# Mutational analysis of an antibody Fv against a Nitrospina PRC-barrel protein

The starting design was an antibody Fv, modelled against the largely helical C-terminal region of a PRC-barrel domain containing protein from Nitrospina sp. All structures and outcomes came from computational prediction, and real binding may differ.

Target sequence: MTPSPLLYIKDNIYNLRALDRIVGGYLYDSMNDEVGRVKGLMVEPETYRTRYLVYVNGGMMFTEGKIIILPREMYDPIDSARIKSSKKRESIQQAPSPRDFDHLTREDEMLILGYFDLKPYWDTETNESLAL

Starting design: VH: DVQLQESGPSLVKPSQTLSLTCSVTGDTSRENRWSWIRKFPGNRLEYMGYVNTKGKTNYNPSLKSRISITRDTSKNQYYLDLNSVTTEDTATYYCANGRLSYWGQGTLVTVSA VL: DIVLTQSPATLSVTPGNSVSLSCRASQSISLYLHWYQQKSHESPRLLIKYAALLQSGIPSRFSGSGSGTDFTLSINSVETEDFGMYFCQQSKSRPYTFGGGTKLEIK

Computed backbone of the complex, before any changes:
């Protein structure tokens, strides 16, 4: 298993682009149903480019819910408080979760990205060259 | 959903160029590559190559410079040309999207004198 | 080129029983392994992507597992419509390659 190099950011730090400062905002689905509150972001370590938002589905006092990691391509921030996805809430909730969020792997990311029909963004063999 | 269909001659003589057309319909907005695959007698599959939405290609080295994949974006058509064919090129030819999740019906091409 | 070796070449099974099909890669391909079914006179049909993700519309009796070099397609309680050829395919490295296939046939 290959460790993911991404950083988990739980605060709206100024290293983030302004439109990416969405921690604490609410995610809505394609039907405008509330999906969850954004707990943090997974970002590239040097550029702070956002790759995913993170929210927790379910959970109650003294119990943990399911951690959901939603790729950047699957949502659009309207502002810092409201984020909209083109996916239905039920589809988002069924996305694969990492077995151990504290030790996220590239393999975890491949399953999440693959669920959403996205290619691994780090693997140039599977992506088109953007140089041209 | 995307639909693909291959068309072209079913018989080609050795040394000629095998030319096939892939016609694509449906919602292609999420597609960025179009592929050709062939299946030989005996159930061996070979990925031949692709063309992307910018016209860039990638070919299986086993086909060397014999292969050409081109496109007509106004018609949503993608073309396979395979030069200097031999009987070893007899196969069922398929087109597919880049993720290989949508396939055409396939067309058998026999290379025979 | 990355060689995918499928075993067994032929697998005979009575409907209702469960089976597992093997695909081994000549080098690590991480999770870049996909499974296809091809019945007589049909096009290949994607069953599983990225080793374990079930394609939409595929019955839940199909599942996949593995990473790196060793991969398994499992069919729980085989049905008569499941007989045919099964191929694995890697997308880690160009050229993309297919396994030689496993024929699933009635016992």
């Amino acid at each position: 298993m290959t460790p993911s190099p991404l950083l988990y950011i739980k605060d709206n730090i100024y290293n983030l682009r302004a439109l990416d400062r969405i921690v604490g905002g609410y995610l809505y689905d394609s039907m405008n149903d509330e999906v969850g509150r954004v707990k943090g972001l997974m970002v590239e370590p040097e550029t702070y480019r956002t790759r995913y938002l993170v929210y927790v589905n379910g959970g109650m006092m003294f119990t943990e819910g399911k951690i959901i990691i939603l790729p950047r391509e699957m949502y659009d921030p309207i502002d810092s408080a409201r984020i909209k996805s083109s996916k239905k809430r039920e589809s988002i909730q069924q996305a694969p979760s990492p077995r151990d969020f504290d030790h996220l792997t590239r393999e975890d990311e491949m399953l999440i990205l693959g669920y959403f029909d996205l290619k691994p963004y780090w693997d140039t063999e599977t992506n088109e060259s953007l140089a041209l | 959903d995307v639909q693909l269909q291959e068309s072209g001659p079913s018989l080609v003589k050795p040394s000629q160029t095998l030319s096939l057309t892939c016609s694509v319909t449906g919602d292609t907005s999420r597609e960025n590559r179009w592929s050709w695959i062939r299946k030989f007698p005996g159930n061996r599959l070979e990925y031949m190559g692709y063309v992307n939405t910018k016209g860039k290609t990638n070919y299986n080295p086993s086909l060397k410079s014999r292969i050409s994949i081109t496109r007509d974006t106004s018609k949503n058509q993608y073309y396979l040309d395979l030069n200097s064919v031999t009987t070893e090129d007899t196969a069922t030819y398929y087109c597919a999207n880049g993720r290989l999740s949508y396939w055409g019906q396939g067309t058998l091409v026999t290379v025979s004198a | 080129d990355i060689v995918l070796t499928q075993s067994p070449a032929t697998l005979s099974v009575t409907p209702g029983n469960s089976v597992s099909l093997s695909c081994r890669a000549s080098q690590s391909i991480s999770l870049y392994l996909h499974w296809y079914q091809q019945k007589s006179h049909e096009s290949p049909r994607l069953l599983i992507k990225y080793a374990a993700l079930l394609q939409s519309g595929i019955p839940s009796r199909f599942s996949g597992s593995g990473s790196g070099t060793d991969f398994t397609l499992s069919i729980n309680s085989v049905e008569t419509e499941d007989f045919g050829m099964y191929f694995c395919q890697q997308s880690k490295s160009r050229p993309y390659t297919f396994g030689g296939g496993t024929k699933l046939e009635i016992k």

Binder residues are labelled HC (heavy chain) or LC (light chain) and numbered sequentially along each chain. LC L31, Y32, Y50 and L53 covered a mostly nonpolar target patch around M110, L111, G114 and P120, while LC K49 and R94 formed salt bridges with target D117 and E125, respectively. HC R33, Y50 and N52 gathered around target E128, and HC N32 hydrogen-bonded to target K119. Each variant was built on and compared with the baseline, the best design up to that point.

## 1. LC K49S

Serine replaced the framework residue LC K49, which paired with target D117 and hydrogen-bonded to the backbone of target G114. The variant ranked far lower and could not be placed reliably on the target. Serine was probably too short for the hydrogen bond, and it had no charge to offer.

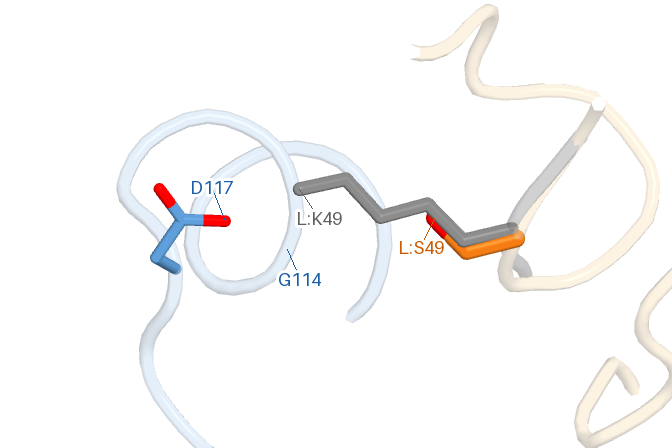
LC K49S laid onto the baseline pose near target G114 and D117, with the old side chain gray, the new one orange and target residues blue. The close-ups each come from a single predicted structure, whose polar contacts are dashed; the description keeps to bonds found in a majority of the models.

## 2. LC K49R

LC K49R kept a positive charge where lysine had engaged target G114 and D117. Predicted binding was far weaker, with no dependable pose. Charge alone therefore seemed insufficient, perhaps because the broad guanidinium group could not fit where lysine's compact amine did.

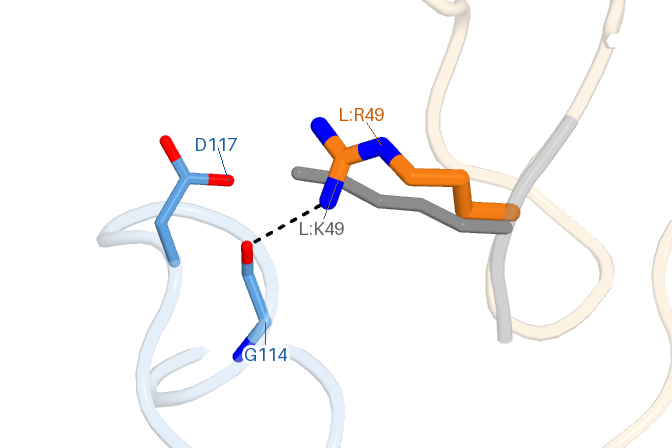
LC K49R with target G114 and D117.

## 3. HC R33Q

HC R33Q neutralized a CDR-H1 arginine that lay against target E128 in a salt bridge, close to the like-charged target K119. The mutation was predicted to be harmless but offered no gain, and was not kept. Glutamine rested against target S129, and HC N52 lost its hydrogen bond to target E128. Relief of repulsion may have offset the lost bonds.

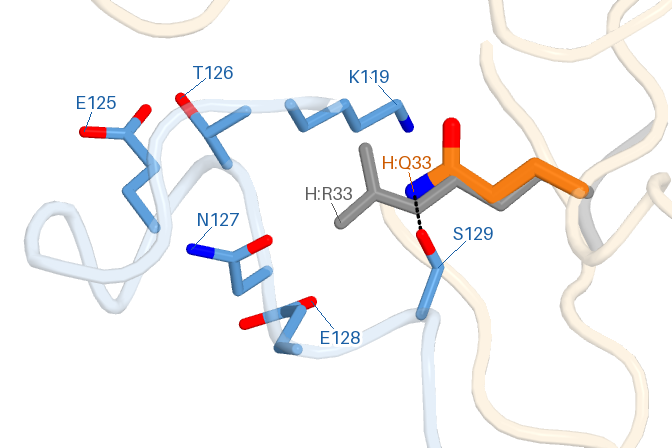
HC R33Q with target K119 and E125 through S129.

## 4. HC R33S and LC L31V

HC R33S removed the arginine paired with target E128, while LC L31V shortened a CDR-L1 leucine touching target E107, M110 and L111. Predicted affinity fell sharply, and the binding mode became uncertain. Since glutamine had been tolerated at HC 33, poorer packing by valine was plausible, but neither mutation was tested alone.

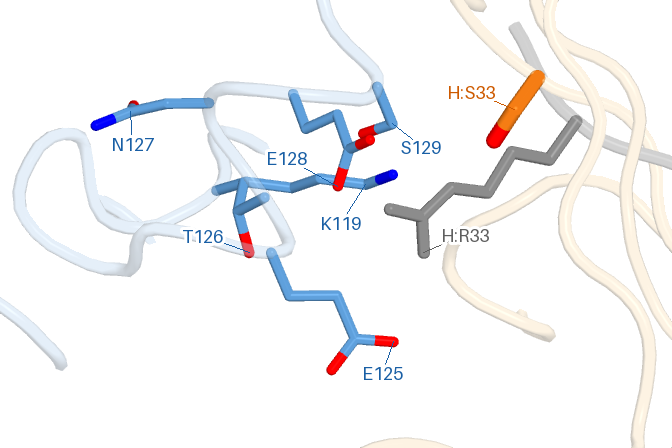
HC R33S with target K119 and E125 through S129.

## 5. HC R33K

Lysine replaced HC R33, preserving the charge that lay near target E128 and K119. This variant ranked lower. The pose shifted, lysine only grazed target E125, and HC N52 lost its bond to target E128. Lysine may have retained the cost of a positive charge near target K119 without arginine's compensating salt bridge.

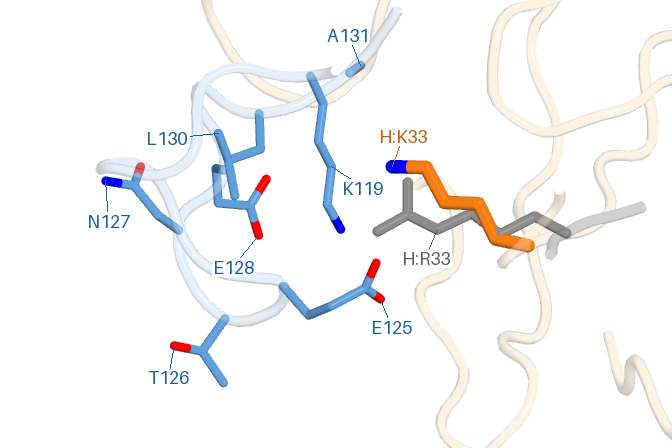
HC R33K with target residues including K119, E125 and E128.

## 6. LC S30A

LC S30A removed the hydroxyl from a CDR-L1 serine in marginal contact with target E107 and M110. The mutation was predicted to destabilize the complex severely. No reliable pose emerged, and the serine's light contacts did not explain so large an effect.

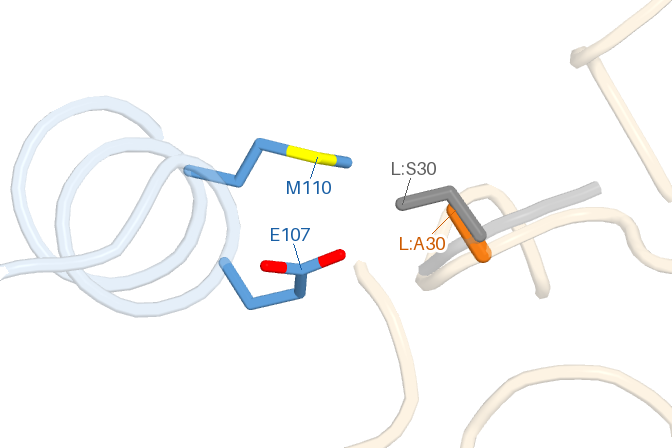
LC S30A with target E107 and M110.

## 7. LC Y50F and LC L53E

In CDR-L2, LC Y50F took the hydroxyl from a ring lying on target M110 and G114, and LC L53E put a charge where leucine met target L111 and G114. Together they were predicted to be very harmful, leaving the Fv's position unresolved. Burying a carboxylate against nonpolar surface was a likely cost, although the lost hydroxyl could also have mattered.

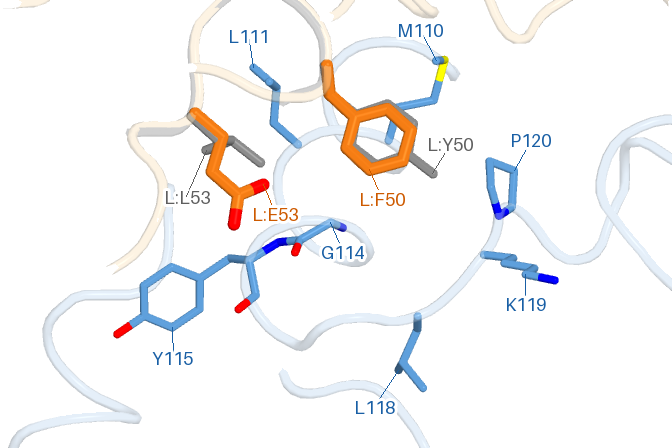
LC Y50F and L53E laid onto the baseline pose, with target residues including M110, L111 and G114.

## 8. LC Y32W

Tryptophan replaced LC Y32 of CDR-L1, which contacted target M110 and P120 and hydrogen-bonded to target D123. Predicted binding was much weaker, and no trustworthy arrangement was found. The larger indole probably could not reproduce both the fit of the phenol ring and the bond from its hydroxyl.

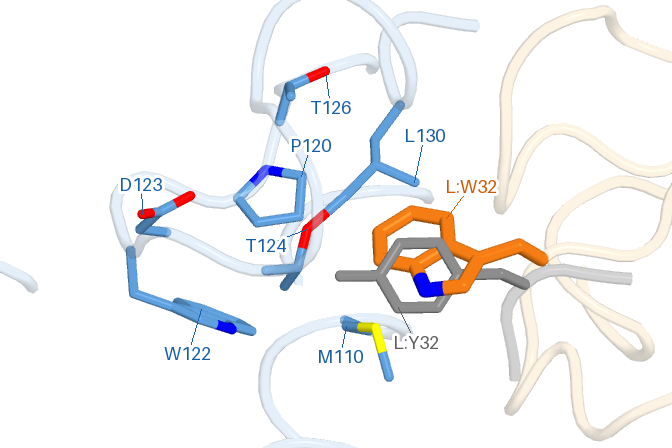
LC Y32W with target residues including M110, P120 and D123.

## 9. LC L31Y

LC L31Y introduced an aromatic ring where leucine nestled against target E107, M110 and L111. The variant ranked far lower than the baseline. Its contacts could not be assigned with confidence, but tyrosine may have been too bulky for this face of the helix.

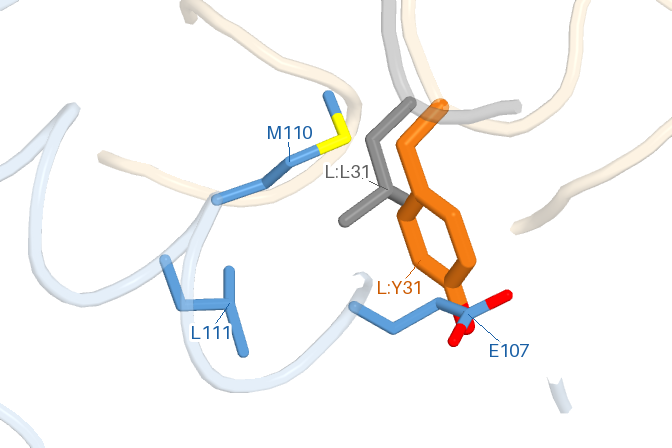
LC L31Y with target E107, M110 and L111.

## 10. HC N32W and LC L53H

HC N32W replaced the CDR-H1 asparagine bonded to target K119, and LC L53H replaced the leucine covering target L111 and G114. A steep fall in predicted affinity followed, without a well-defined complex. Either the loss of a polar partner for the lysine or added polarity on the nonpolar patch could have been responsible.

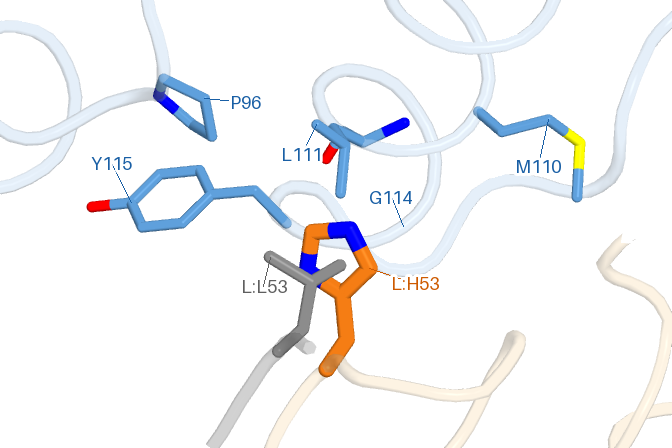
LC L53H with target P96, M110, L111, G114 and Y115.

## 11. LC A52Q

LC A52Q lengthened a CDR-L2 alanine that had no consistent contact with the target. The mutation was predicted to be helpful and entered the baseline. Glutamine lay against target L111, suggesting that its longer side chain extended the packing already supplied by LC L31 and L53.

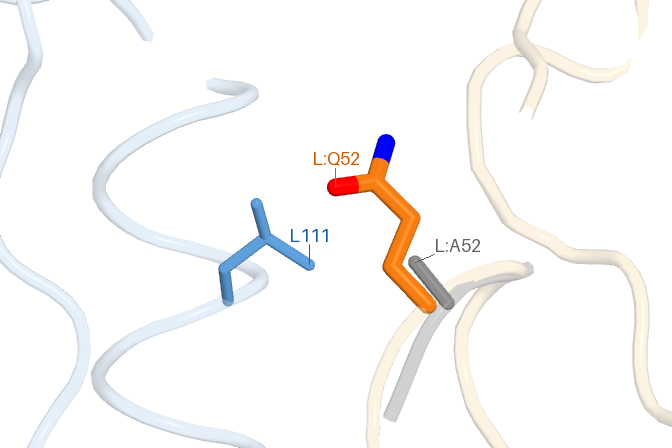
LC A52Q with target L111.

## 12. HC Y50R

Arginine replaced HC Y50 of CDR-H2, which in the new baseline both leaned on and hydrogen-bonded to target E128. Predicted affinity was essentially unchanged, and the baseline stood. In a shifted pose, the new arginine only brushed target E125 and E128, and HC R33 and N52 lost their bonds to the latter. New contacts apparently compensated: LC R94 paired with target E128, HC R33 met target S129, and HC K54 met target L132.

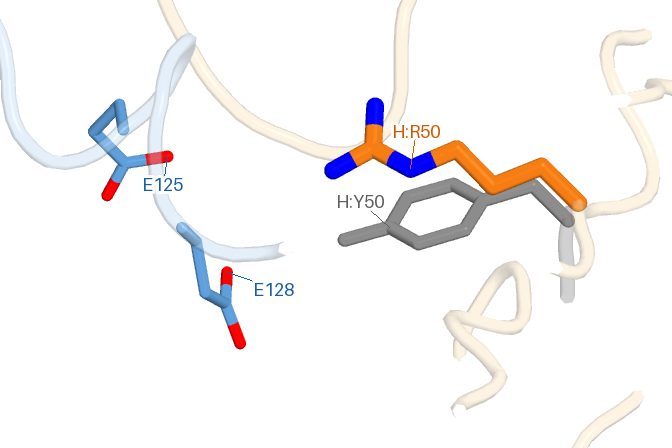
HC Y50R with target E125 and E128.

## 13. HC R99Y and LC L31F

HC R99Y replaced a CDR-H3 arginine that just reached target D117, while LC L31F enlarged the leucine on target E107, M110 and L111. The pair was predicted to destabilize the complex greatly, and its geometry was uncertain. Crowding by a ring at LC 31 would agree with variant 9, although losing a positive charge near target D117 may also have contributed.

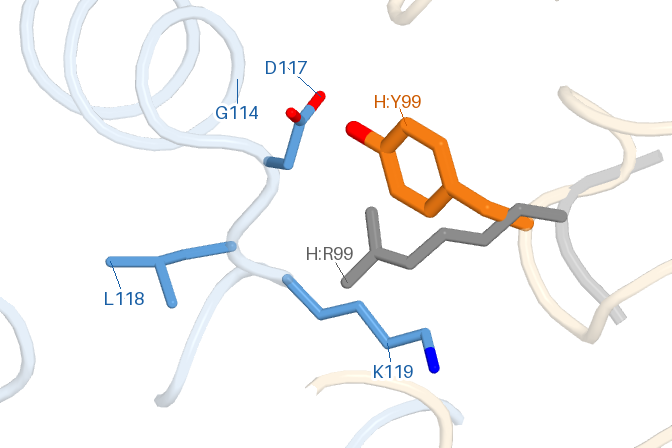
HC R99Y with target G114, D117, L118 and K119.

## 14. HC Y50N

HC Y50N put a small amide in place of the ring that touched and hydrogen-bonded to target E128. The variant ranked level with the baseline and was not carried forward. Asparagine made no lasting target contact, which suggested that the tyrosine's interactions contributed little overall.

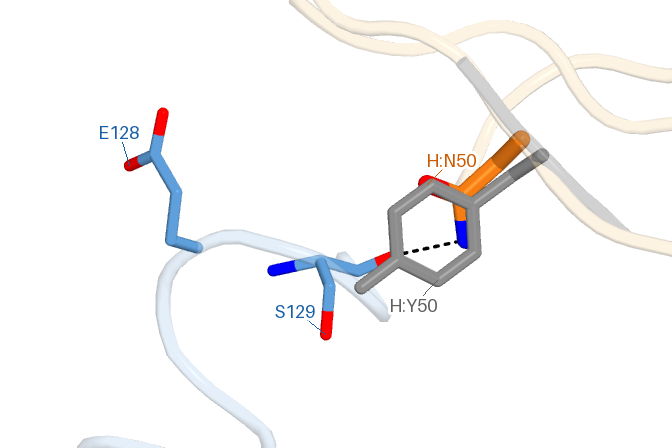
HC Y50N with target E128 and S129.

## 15. HC N32D and HC R33E

HC N32D and HC R33E placed two acids in CDR-H1. In the baseline, the asparagine only skimmed target K119, E128 and S129, while the arginine sat near target K119, paired with target E128 and bonded to the backbone of target E125. Predicted binding was far stronger, and both mutations joined the baseline.

The pose shifted, and each acid formed a salt bridge with target K119. LC Y32 gained a hydrogen bond to target W122 and packing against target D123, whereas HC Y50 and N52 lost their hydrogen bonds to target E128. Turning repulsion at the lysine into attraction probably outweighed those losses, although the share of each mutation was not isolated.

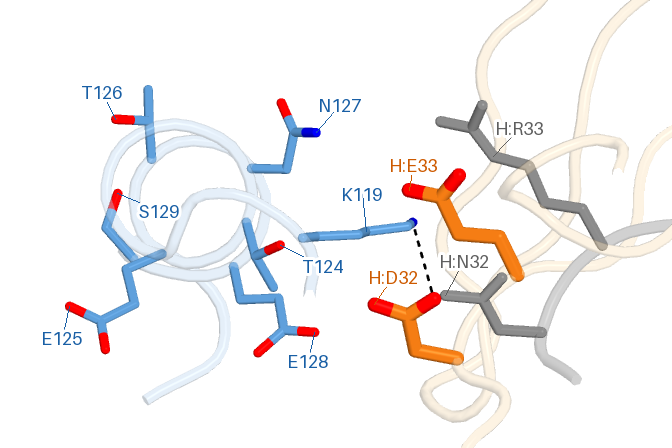
HC N32D and R33E with target K119 and T124 through S129.

## 16. HC E31F

Phenylalanine replaced HC E31, a CDR-H1 glutamate without a persistent target contact. Predicted affinity fell, so glutamate was retained. The ring found no steady partner either, but the pose moved, breaking hydrogen bonds from HC R30 to the target D117 backbone and from LC Y32 to target W122. The effect seemed indirect, perhaps acting through the loop's shape or net charge.

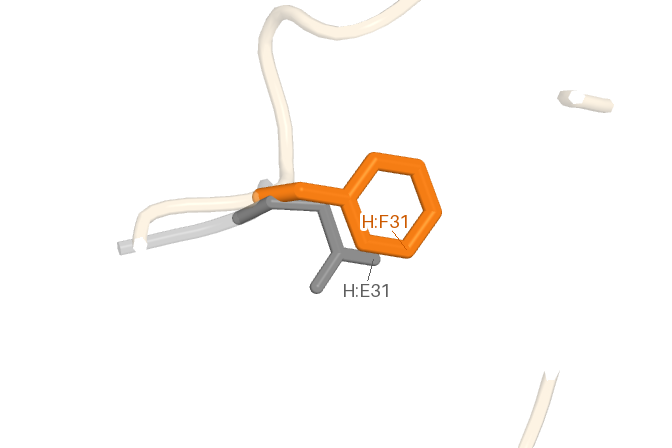
HC E31F, with no target residue close enough to be drawn.

## The final design

The best design was variant 15, which carried LC A52Q, HC N32D and HC R33E. It ranked far higher than the starting design, and its interface was predicted with confidence.

Final design: VH: DVQLQESGPSLVKPSQTLSLTCSVTGDTSREDEWSWIRKFPGNRLEYMGYVNTKGKTNYNPSLKSRISITRDTSKNQYYLDLNSVTTEDTATYYCANGRLSYWGQGTLVTVSA VL: DIVLTQSPATLSVTPGNSVSLSCRASQSISLYLHWYQQKSHESPRLLIKYAQLLQSGIPSRFSGSGSGTDFTLSINSVETEDFGMYFCQQSKSRPYTFGGGTKLEIK

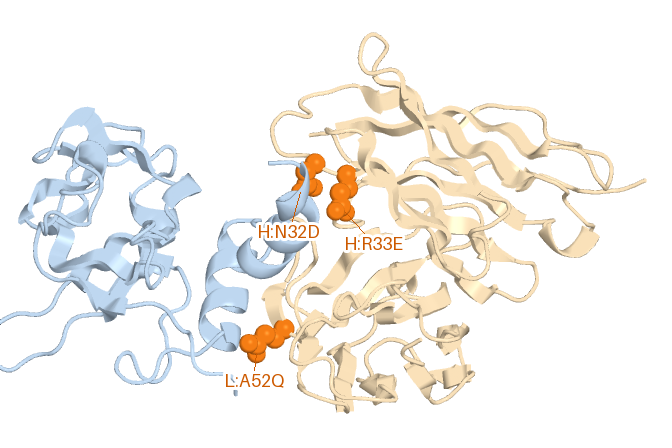
The final complex, with the target pale blue, the binder pale orange and side chains that differ from the start as orange spheres.

## What the predictions favored

On the target helix bearing M110, L111 and G114, the predictions favored close packing by leucines at LC 31 and 53, tyrosines at LC 32 and 50, and glutamine at LC 52. Specific polar contacts bordered this patch: LC S30 bonded to target E107, LC Y32 to target W122 and D123, and LC K49 to target G114 and D117. Changes to avoid included serine or arginine at LC 49, alanine at LC 30, and bulkier residues at LC 31 or 32. Polar residues at LC 53 also appeared unfavorable, though they were tried only alongside other mutations.

At the adjoining target loop, the predictions favored complementary charge. HC D32 and E33 paired with target K119, HC R99 formed a salt bridge with target D117, and HC R30 bonded to the backbone of target F116 and D117. Lysine at HC 33 and phenylalanine at HC 31 were disfavored, whereas contacts with target E128, including those of HC Y50, appeared dispensable. Overall, the predictions favored a binder that preserved the close LC fit and presented an acidic CDR-H1 to target K119.